The surface that this nanobody covers on its target, Stage III sporulation protein D from Bacillota, is mostly helical, with aliphatic side chains lying among glutamines and charged residues. All structures and effects on binding described here are predictions, not measurements, and they may be mistaken.

Target sequence: MKEQPNKRAVMLGQYIIEHKATVRAAAGKFGISKSTVHKDVSERLKMIAPQLYEQVKEILEINKQERHIRGGLATKRKYQILRNK

Starting nanobody: EVQLVESGGGLVQPGGSLRLSCAASGFTGLVLSDSWVRQAPGKGLEWIGRIDIADFTDYNPSLKSLVTISRDNSKNTLYLQMNSLRAEDTATYYCARRVVRDGRIYTIWGQGTTVTVSS

Numbering runs sequentially along each chain and follows no antibody scheme. Target residues are always identified as such, and all others belong to the binder, whose binding loops are CDR1, CDR2 and CDR3. Each step mutates the template, meaning the best design so far, and is compared with it.

Problem: Phe56 in CDR2 rests against target Glu3, Asn6, Lys7 and Val10, and Ile105 in CDR3 against target Ile17 and Glu18. What do F56H and I105F do together?

Solution: Predicted affinity is lower, and the starting design remains the template. The variant cannot be placed reliably on the target. Either the more polar ring at 56 or the extra bulk at 105 could be responsible.

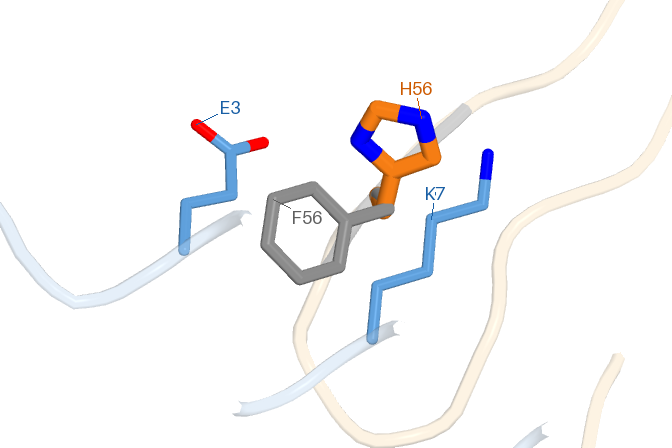
F56H near target Glu3 and Lys7, with the old binder laid onto the new pose; in all close-ups the old side chain is gray, the new one orange and target residues blue. Dashes in these pictures mark polar contacts in a single prediction; the discussion ignores those that don't recur across predictions.

Problem: Asp52 in CDR2 touches target Val10. How does D52S fare?

Solution: It ranks worse and is dropped. No dependable pose emerges, so any explanation is tentative, but serine may be too small to fill the space beside the valine.

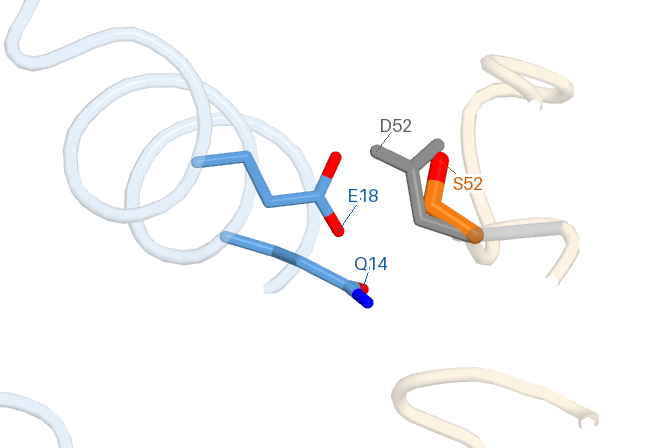
D52S with target Gln14 and Glu18, the old binder overlaid on the new pose.

Problem: F56Y adds a hydroxyl to the ring lying on target Glu3, Asn6, Lys7 and Val10. Does it matter?

Solution: The ranking is about the same, and the template keeps Phe56. Tyrosine contacts target Asn6 and Lys7 and hydrogen-bonds to the asparagine. Losses elsewhere may offset this bond, including the one between the Leu32 backbone and target Gln14.

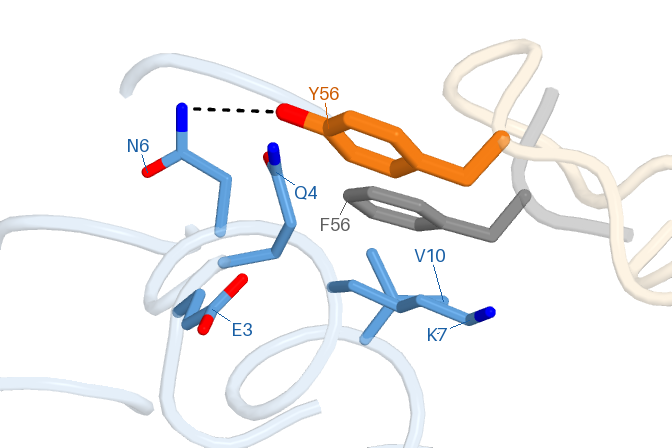
F56Y among target Glu3, Gln4, Asn6, Lys7 and Val10.

Problem: Leu30 in CDR1 lies against target Gln51 and Gln55. What follows from L30H?

Solution: The calculation disfavors it, so Leu30 stays. The variant's placement is uncertain. Glutamines have nonpolar stems beneath their polar tips, and leucine may fit these better than a flat, polar ring does.

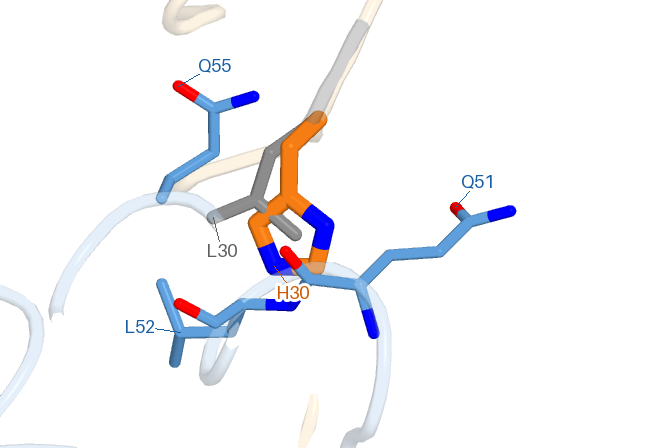
L30H with target Gln51, Leu52 and Gln55, the old binder superimposed on the new pose.

Problem: Gly103 in CDR3 makes a backbone hydrogen bond to Lys20, in a loop of the target. What happens with G103E?

Solution: The predicted effect is negative, and glycine is retained. Although an acid near a lysine looks attractive, no clear binding arrangement results. The CDR may need glycine's flexibility to present its backbone.

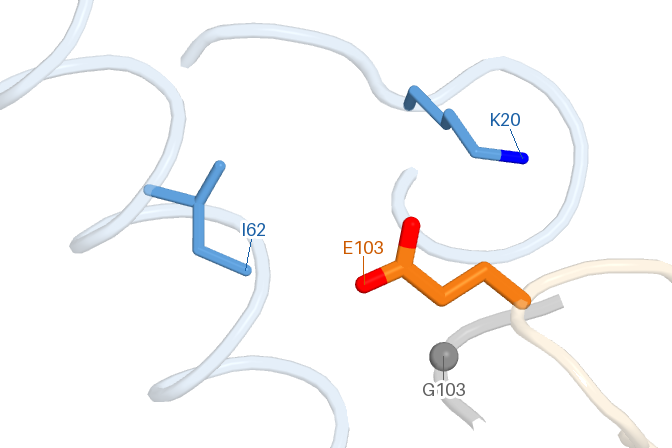
G103E with target Lys20 and Ile62.

Problem: Ala54 in CDR2 only grazes target Val10. What does A54L change?

Solution: Predicted affinity is higher, and this variant becomes the template. Leu54 reaches target Asn6, Val10 and Ile48, probably burying nonpolar surface that alanine leaves open. The binder also shifts, trading several contacts and bringing Ile53 onto target Val10 and Val100 onto target Gln55.

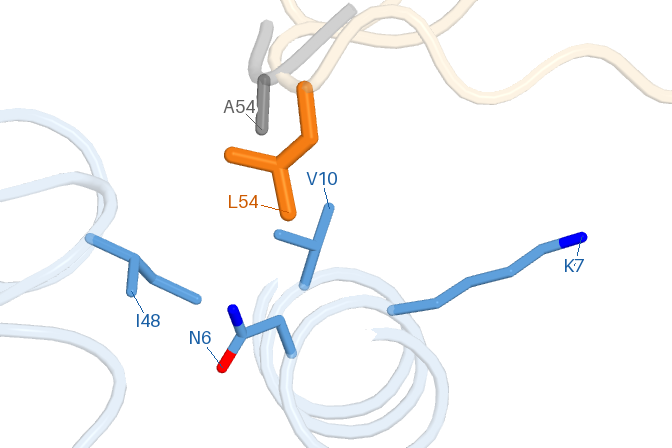
A54L among target Asn6, Lys7, Val10 and Ile48.

Problem: The Gly103 backbone now bonds to target Lys20 and Gln55, while Ile105 still meets target Ile17 and Glu18. How does G103K with I105G compare?

Solution: It ranks far worse, and neither mutation is kept. There is no trustworthy pose to inspect. Removing the side chain at 105 plausibly costs packing, and replacing Gly103 may distort the loop, but the effects cannot be separated.

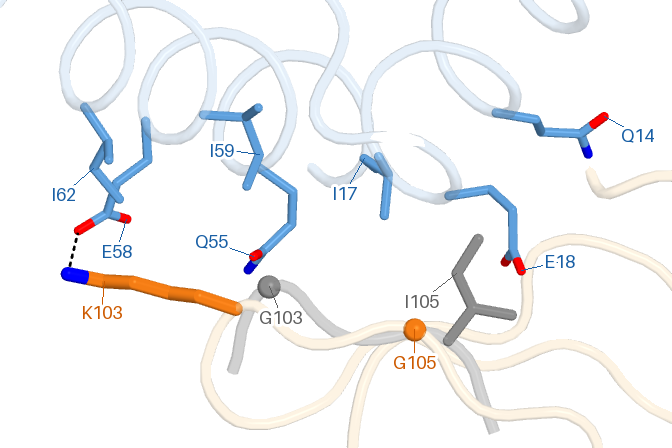
G103K and I105G with target residues including Gln14, Ile17, Glu18 and Gln55.

Problem: In the current template, Asp52 has no steady partner on the target. What comes of D52L?

Solution: The modelled interaction gets stronger, and the mutation is carried forward. The new leucine contacts target Val10, which likely suits a nonpolar neighbor better than a charged one. The pose moves again: Ser33 gains a hydrogen bond to target Gln14, Leu32 meets target Ile17, and Leu54 leaves target Asn6 and Val10.

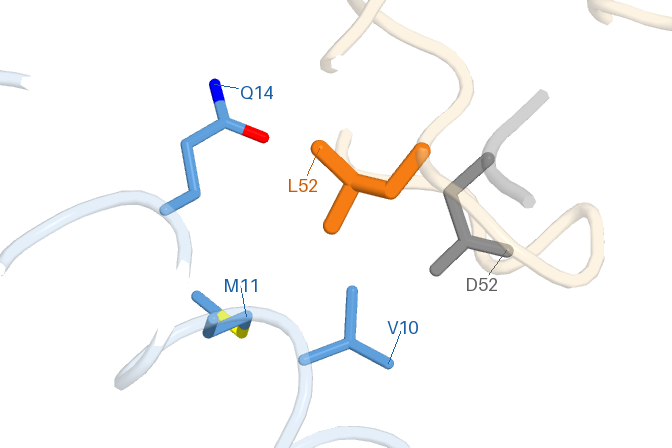
D52L beside target Val10, Met11 and Gln14.

Problem: Phe56 covers target Asn6, Lys7 and Val10, and Val100 in CDR3 touches target Gln55. What is the effect of F56L plus V100S?

Solution: Predicted affinity is much lower, so the template stands. Leu56 holds target Lys7 and Val10 but not Asn6, and Ser100 hydrogen-bonds to target Gln55. Both mutations shed nonpolar surface, which the new bond apparently cannot repay.

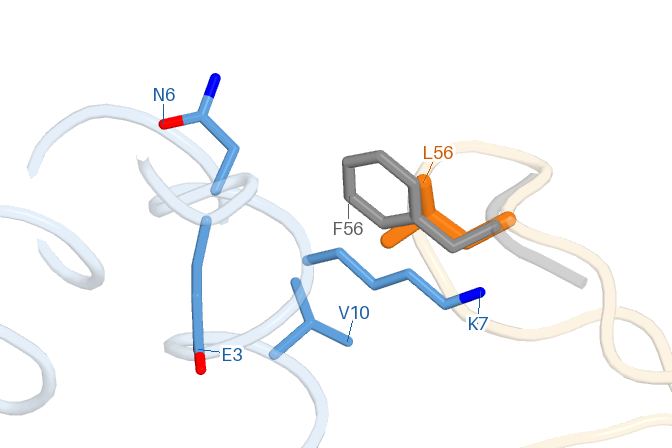
F56L with target Glu3, Asn6, Lys7 and Val10.

Problem: Ser33 in CDR1 hydrogen-bonds to target Gln14, and Ile105 sits on target Ile17 and Glu18. Where do S33T and I105V lead?

Solution: The pair is favored by the calculation and enters the template. Both positions keep their partners, while Asp58 gains a salt bridge to target Lys7 and Val100 reaches target Ile17. The benefit may be indirect, and neither mutation can be credited alone.

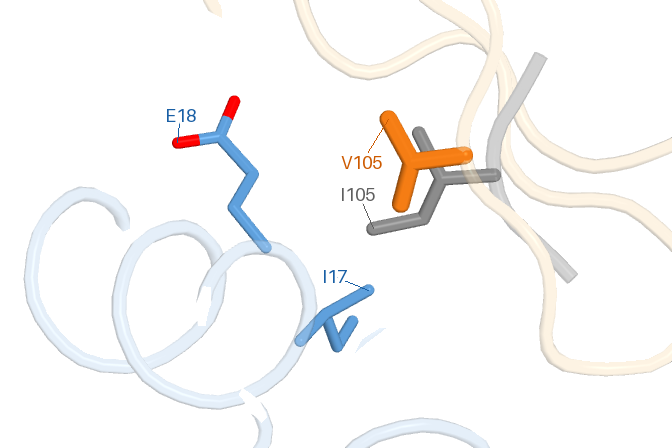
I105V beside target Ile17 and Glu18.

Problem: Val105 contacts target Ile17 and Glu18. What if V105K puts a positive charge there?

Solution: The modelled interaction gets weaker, and Val105 remains. Lysine still touches both residues and hydrogen-bonds to their backbone, but forms no salt bridge. Val100 loses target Ile17 and Gly103 its bond to target Lys20, suggesting that the long side chain unsettles CDR3.

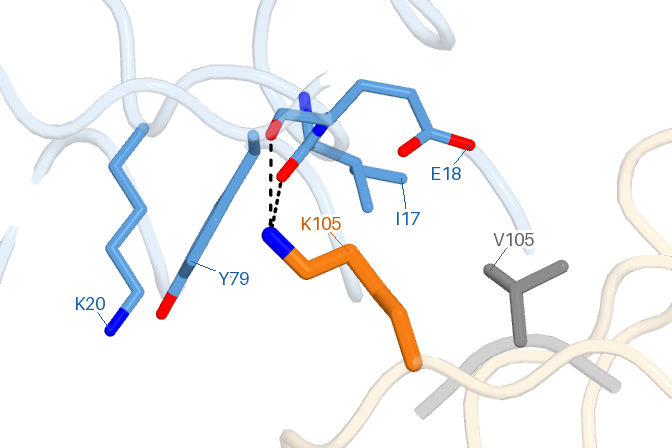
V105K with target Ile17, Glu18, Lys20 and Tyr79.

Problem: Thr33 hydrogen-bonds to target Gln14. How does the much bulkier T33Y rank?

Solution: It comes out about level, leaving Thr33 in the template. Tyrosine lies against target Gln14 and Glu18 and bonds to the glutamate instead. There seems to be room here, with one hydrogen bond replacing another of similar worth.

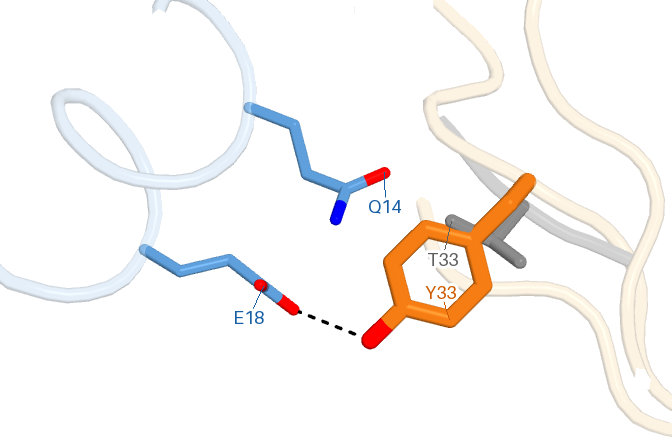
T33Y beside target Gln14 and Glu18.

Problem: Asp58 in CDR2 forms a salt bridge with target Lys7. What does D58Q do?

Solution: Its predicted effect is negative, so Asp58 is kept. The neutral glutamine rests on target Met11 instead, and the hydrogen bonds from Thr33 and Gly103 to the target disappear. The charge pair probably helps hold the binder in register.

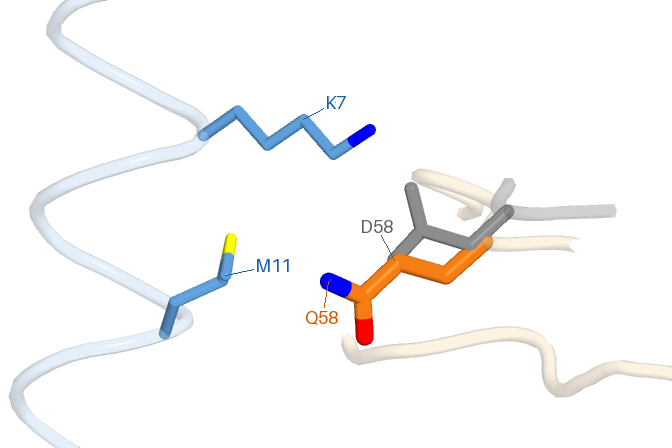
D58Q with target Lys7 and Met11.

Problem: Val100 touches target Ile17 and Gln55. Does V100L make a difference?

Solution: Predicted affinity is essentially unchanged, and the template retains valine. Leucine meets the same partners, so its extra carbon appears to be tolerated without adding anything useful.

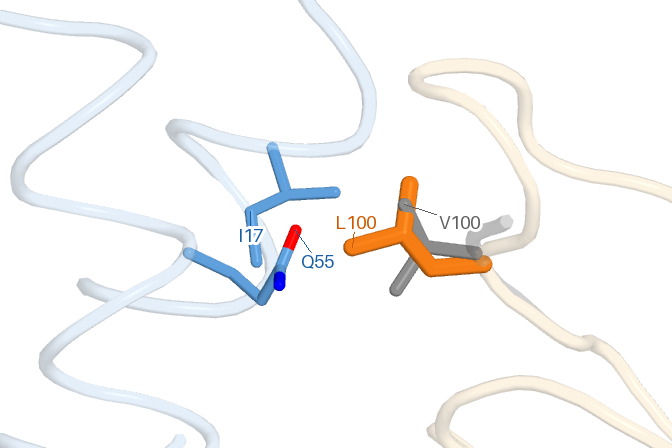
V100L beside target Ile17 and Gln55.

Problem: Leu30 leans on target Gln51 and Leu52, while Arg50 in CDR2 just brushes target Met11. What results from combining L30I and R50V?

Solution: This step is strongly disfavored by the calculation and is discarded. The binder shifts, Ile30 has no stable contact, Val50 meets target Glu18, and Thr33 loses its hydrogen bond. Altered branching at 30 or the loss of a positive charge near the glutamate could each contribute.

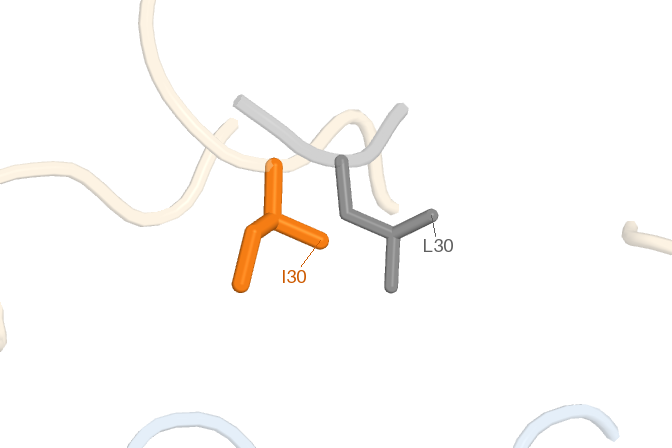
L30I, with the old binder laid onto the new pose and no target residue near enough to draw.

Problem: Phe56 spans target Glu3, Asn6, Lys7 and Val10. What happens when F56Q swaps its ring for an amide?

Solution: The modelled interaction gets much weaker, and Phe56 stays. Glutamine touches only target Lys7. Since tyrosine is tolerated here, a broad aromatic face seems to be what this patch needs.

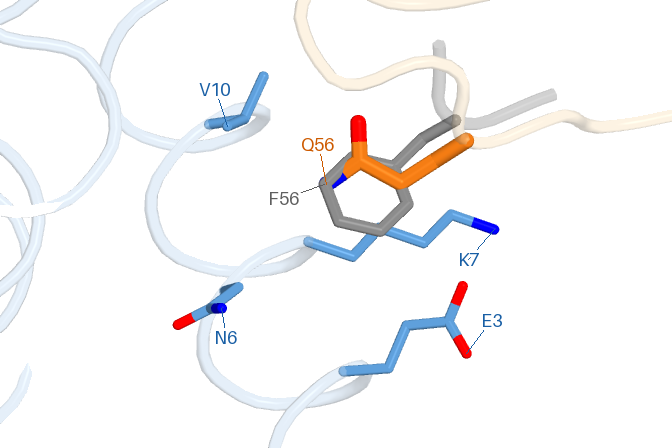
F56Q with target Glu3, Asn6, Lys7 and Val10.

Problem: The binder's Leu52 now makes only glancing contact with target Val10, Met11 and Gln14. How does L52H perform?

Solution: It ranks worse and is set aside. Histidine contacts target Met11 and hydrogen-bonds to target Gln14, but Thr33 loses its own bond to that glutamine. The exchange may leave nothing to pay for taking a polar ring out of water.

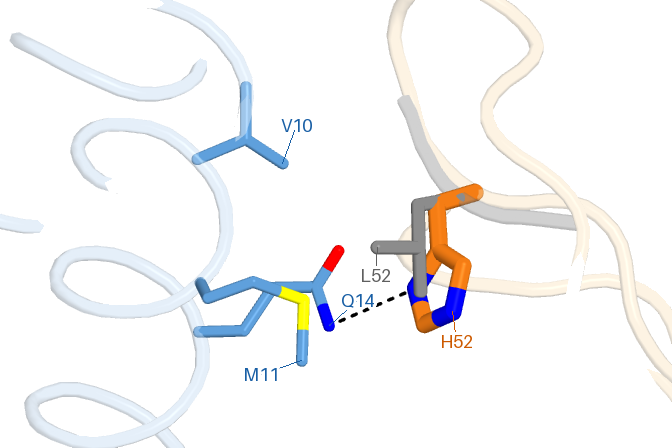
L52H beside target Val10, Met11 and Gln14.

Problem: Ile53 in CDR2 nestles against the target's Leu52. What does I53R bring?

Solution: The predicted effect is strongly negative, so isoleucine is retained. Arginine finds no lasting partner, the pose changes, and Val100 parts from target Gln55. A long, charged side chain is likely a poor match for this hydrophobic spot.

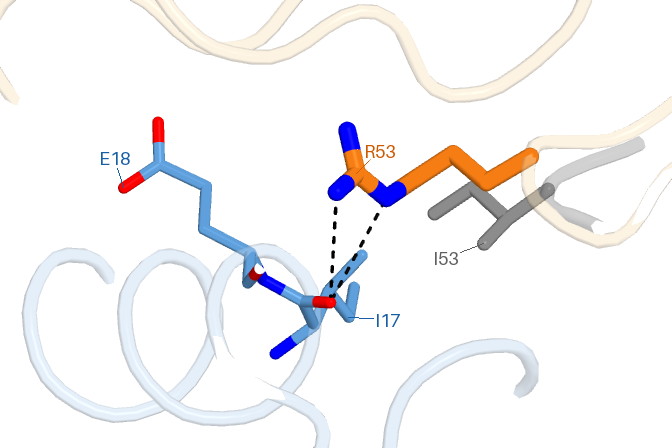
I53R with target Ile17 and Glu18, the old binder overlaid on the new pose.

Problem: Thr33 still has its hydrogen bond to target Gln14. How does T33R compare?

Solution: Predicted affinity is higher, and Arg33 joins the template. It forms a salt bridge with target Glu18, which Leu32 now touches too. Tyrosine reaches the same glutamate with no clear gain, so the positive charge is the likely advantage.

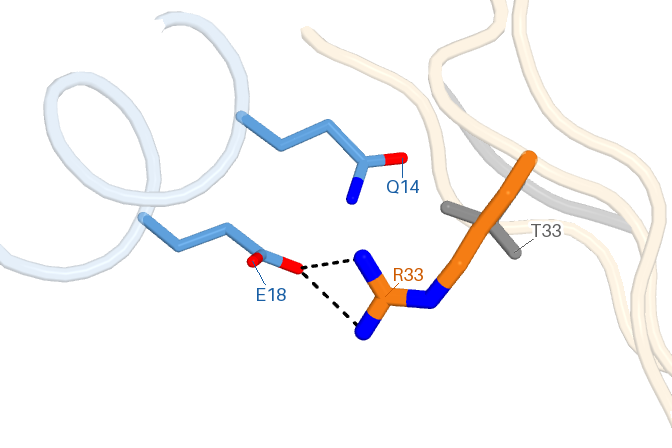
T33R beside target Gln14 and Glu18.

The best design overall ranks far better than the start and has a confidently predicted interface. It carries S33R (by way of threonine), D52L, A54L and I105V.

Final nanobody: EVQLVESGGGLVQPGGSLRLSCAASGFTGLVLRDSWVRQAPGKGLEWIGRILILDFTDYNPSLKSLVTISRDNSKNTLYLQMNSLRAEDTATYYCARRVVRDGRVYTIWGQGTTVTVSS

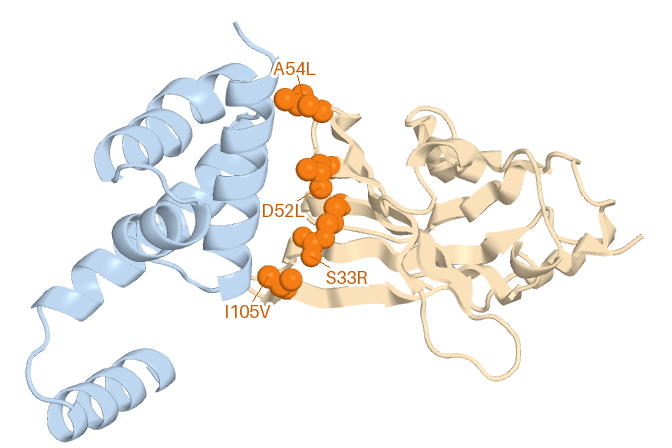
The whole final complex, with the target pale blue, the binder pale orange and the side chains that differ from the start as orange spheres.

Against this target, the predictions favor hydrophobic packing flanked by matched charges. In CDR2, that means aliphatic residues at 52, 53 and 54 to cover target Val10, Ile48 and Leu52, and phenylalanine or tyrosine at 56 against target Asn6 and Lys7. In CDR1, Leu30 lies on the target helix bearing Gln51 and Gln55. Around target Ile17, the favored set is Leu32, valine or leucine at 100, and a compact aliphatic residue such as valine at 105.

Among the polar contacts, the calculation prefers Asp58 opposite target Lys7, Arg33 joining Arg98 at target Glu18, and Gly103 offering its backbone to target Lys20. It disfavors the polar or charged replacements tried at 30, 53 and 105, serine or histidine at 52, loss of the ring at 56 or the charge at 58, and added side chains at 103. A new hydrogen bond alone is no assurance of higher predicted affinity, especially when it displaces packing or an existing bond.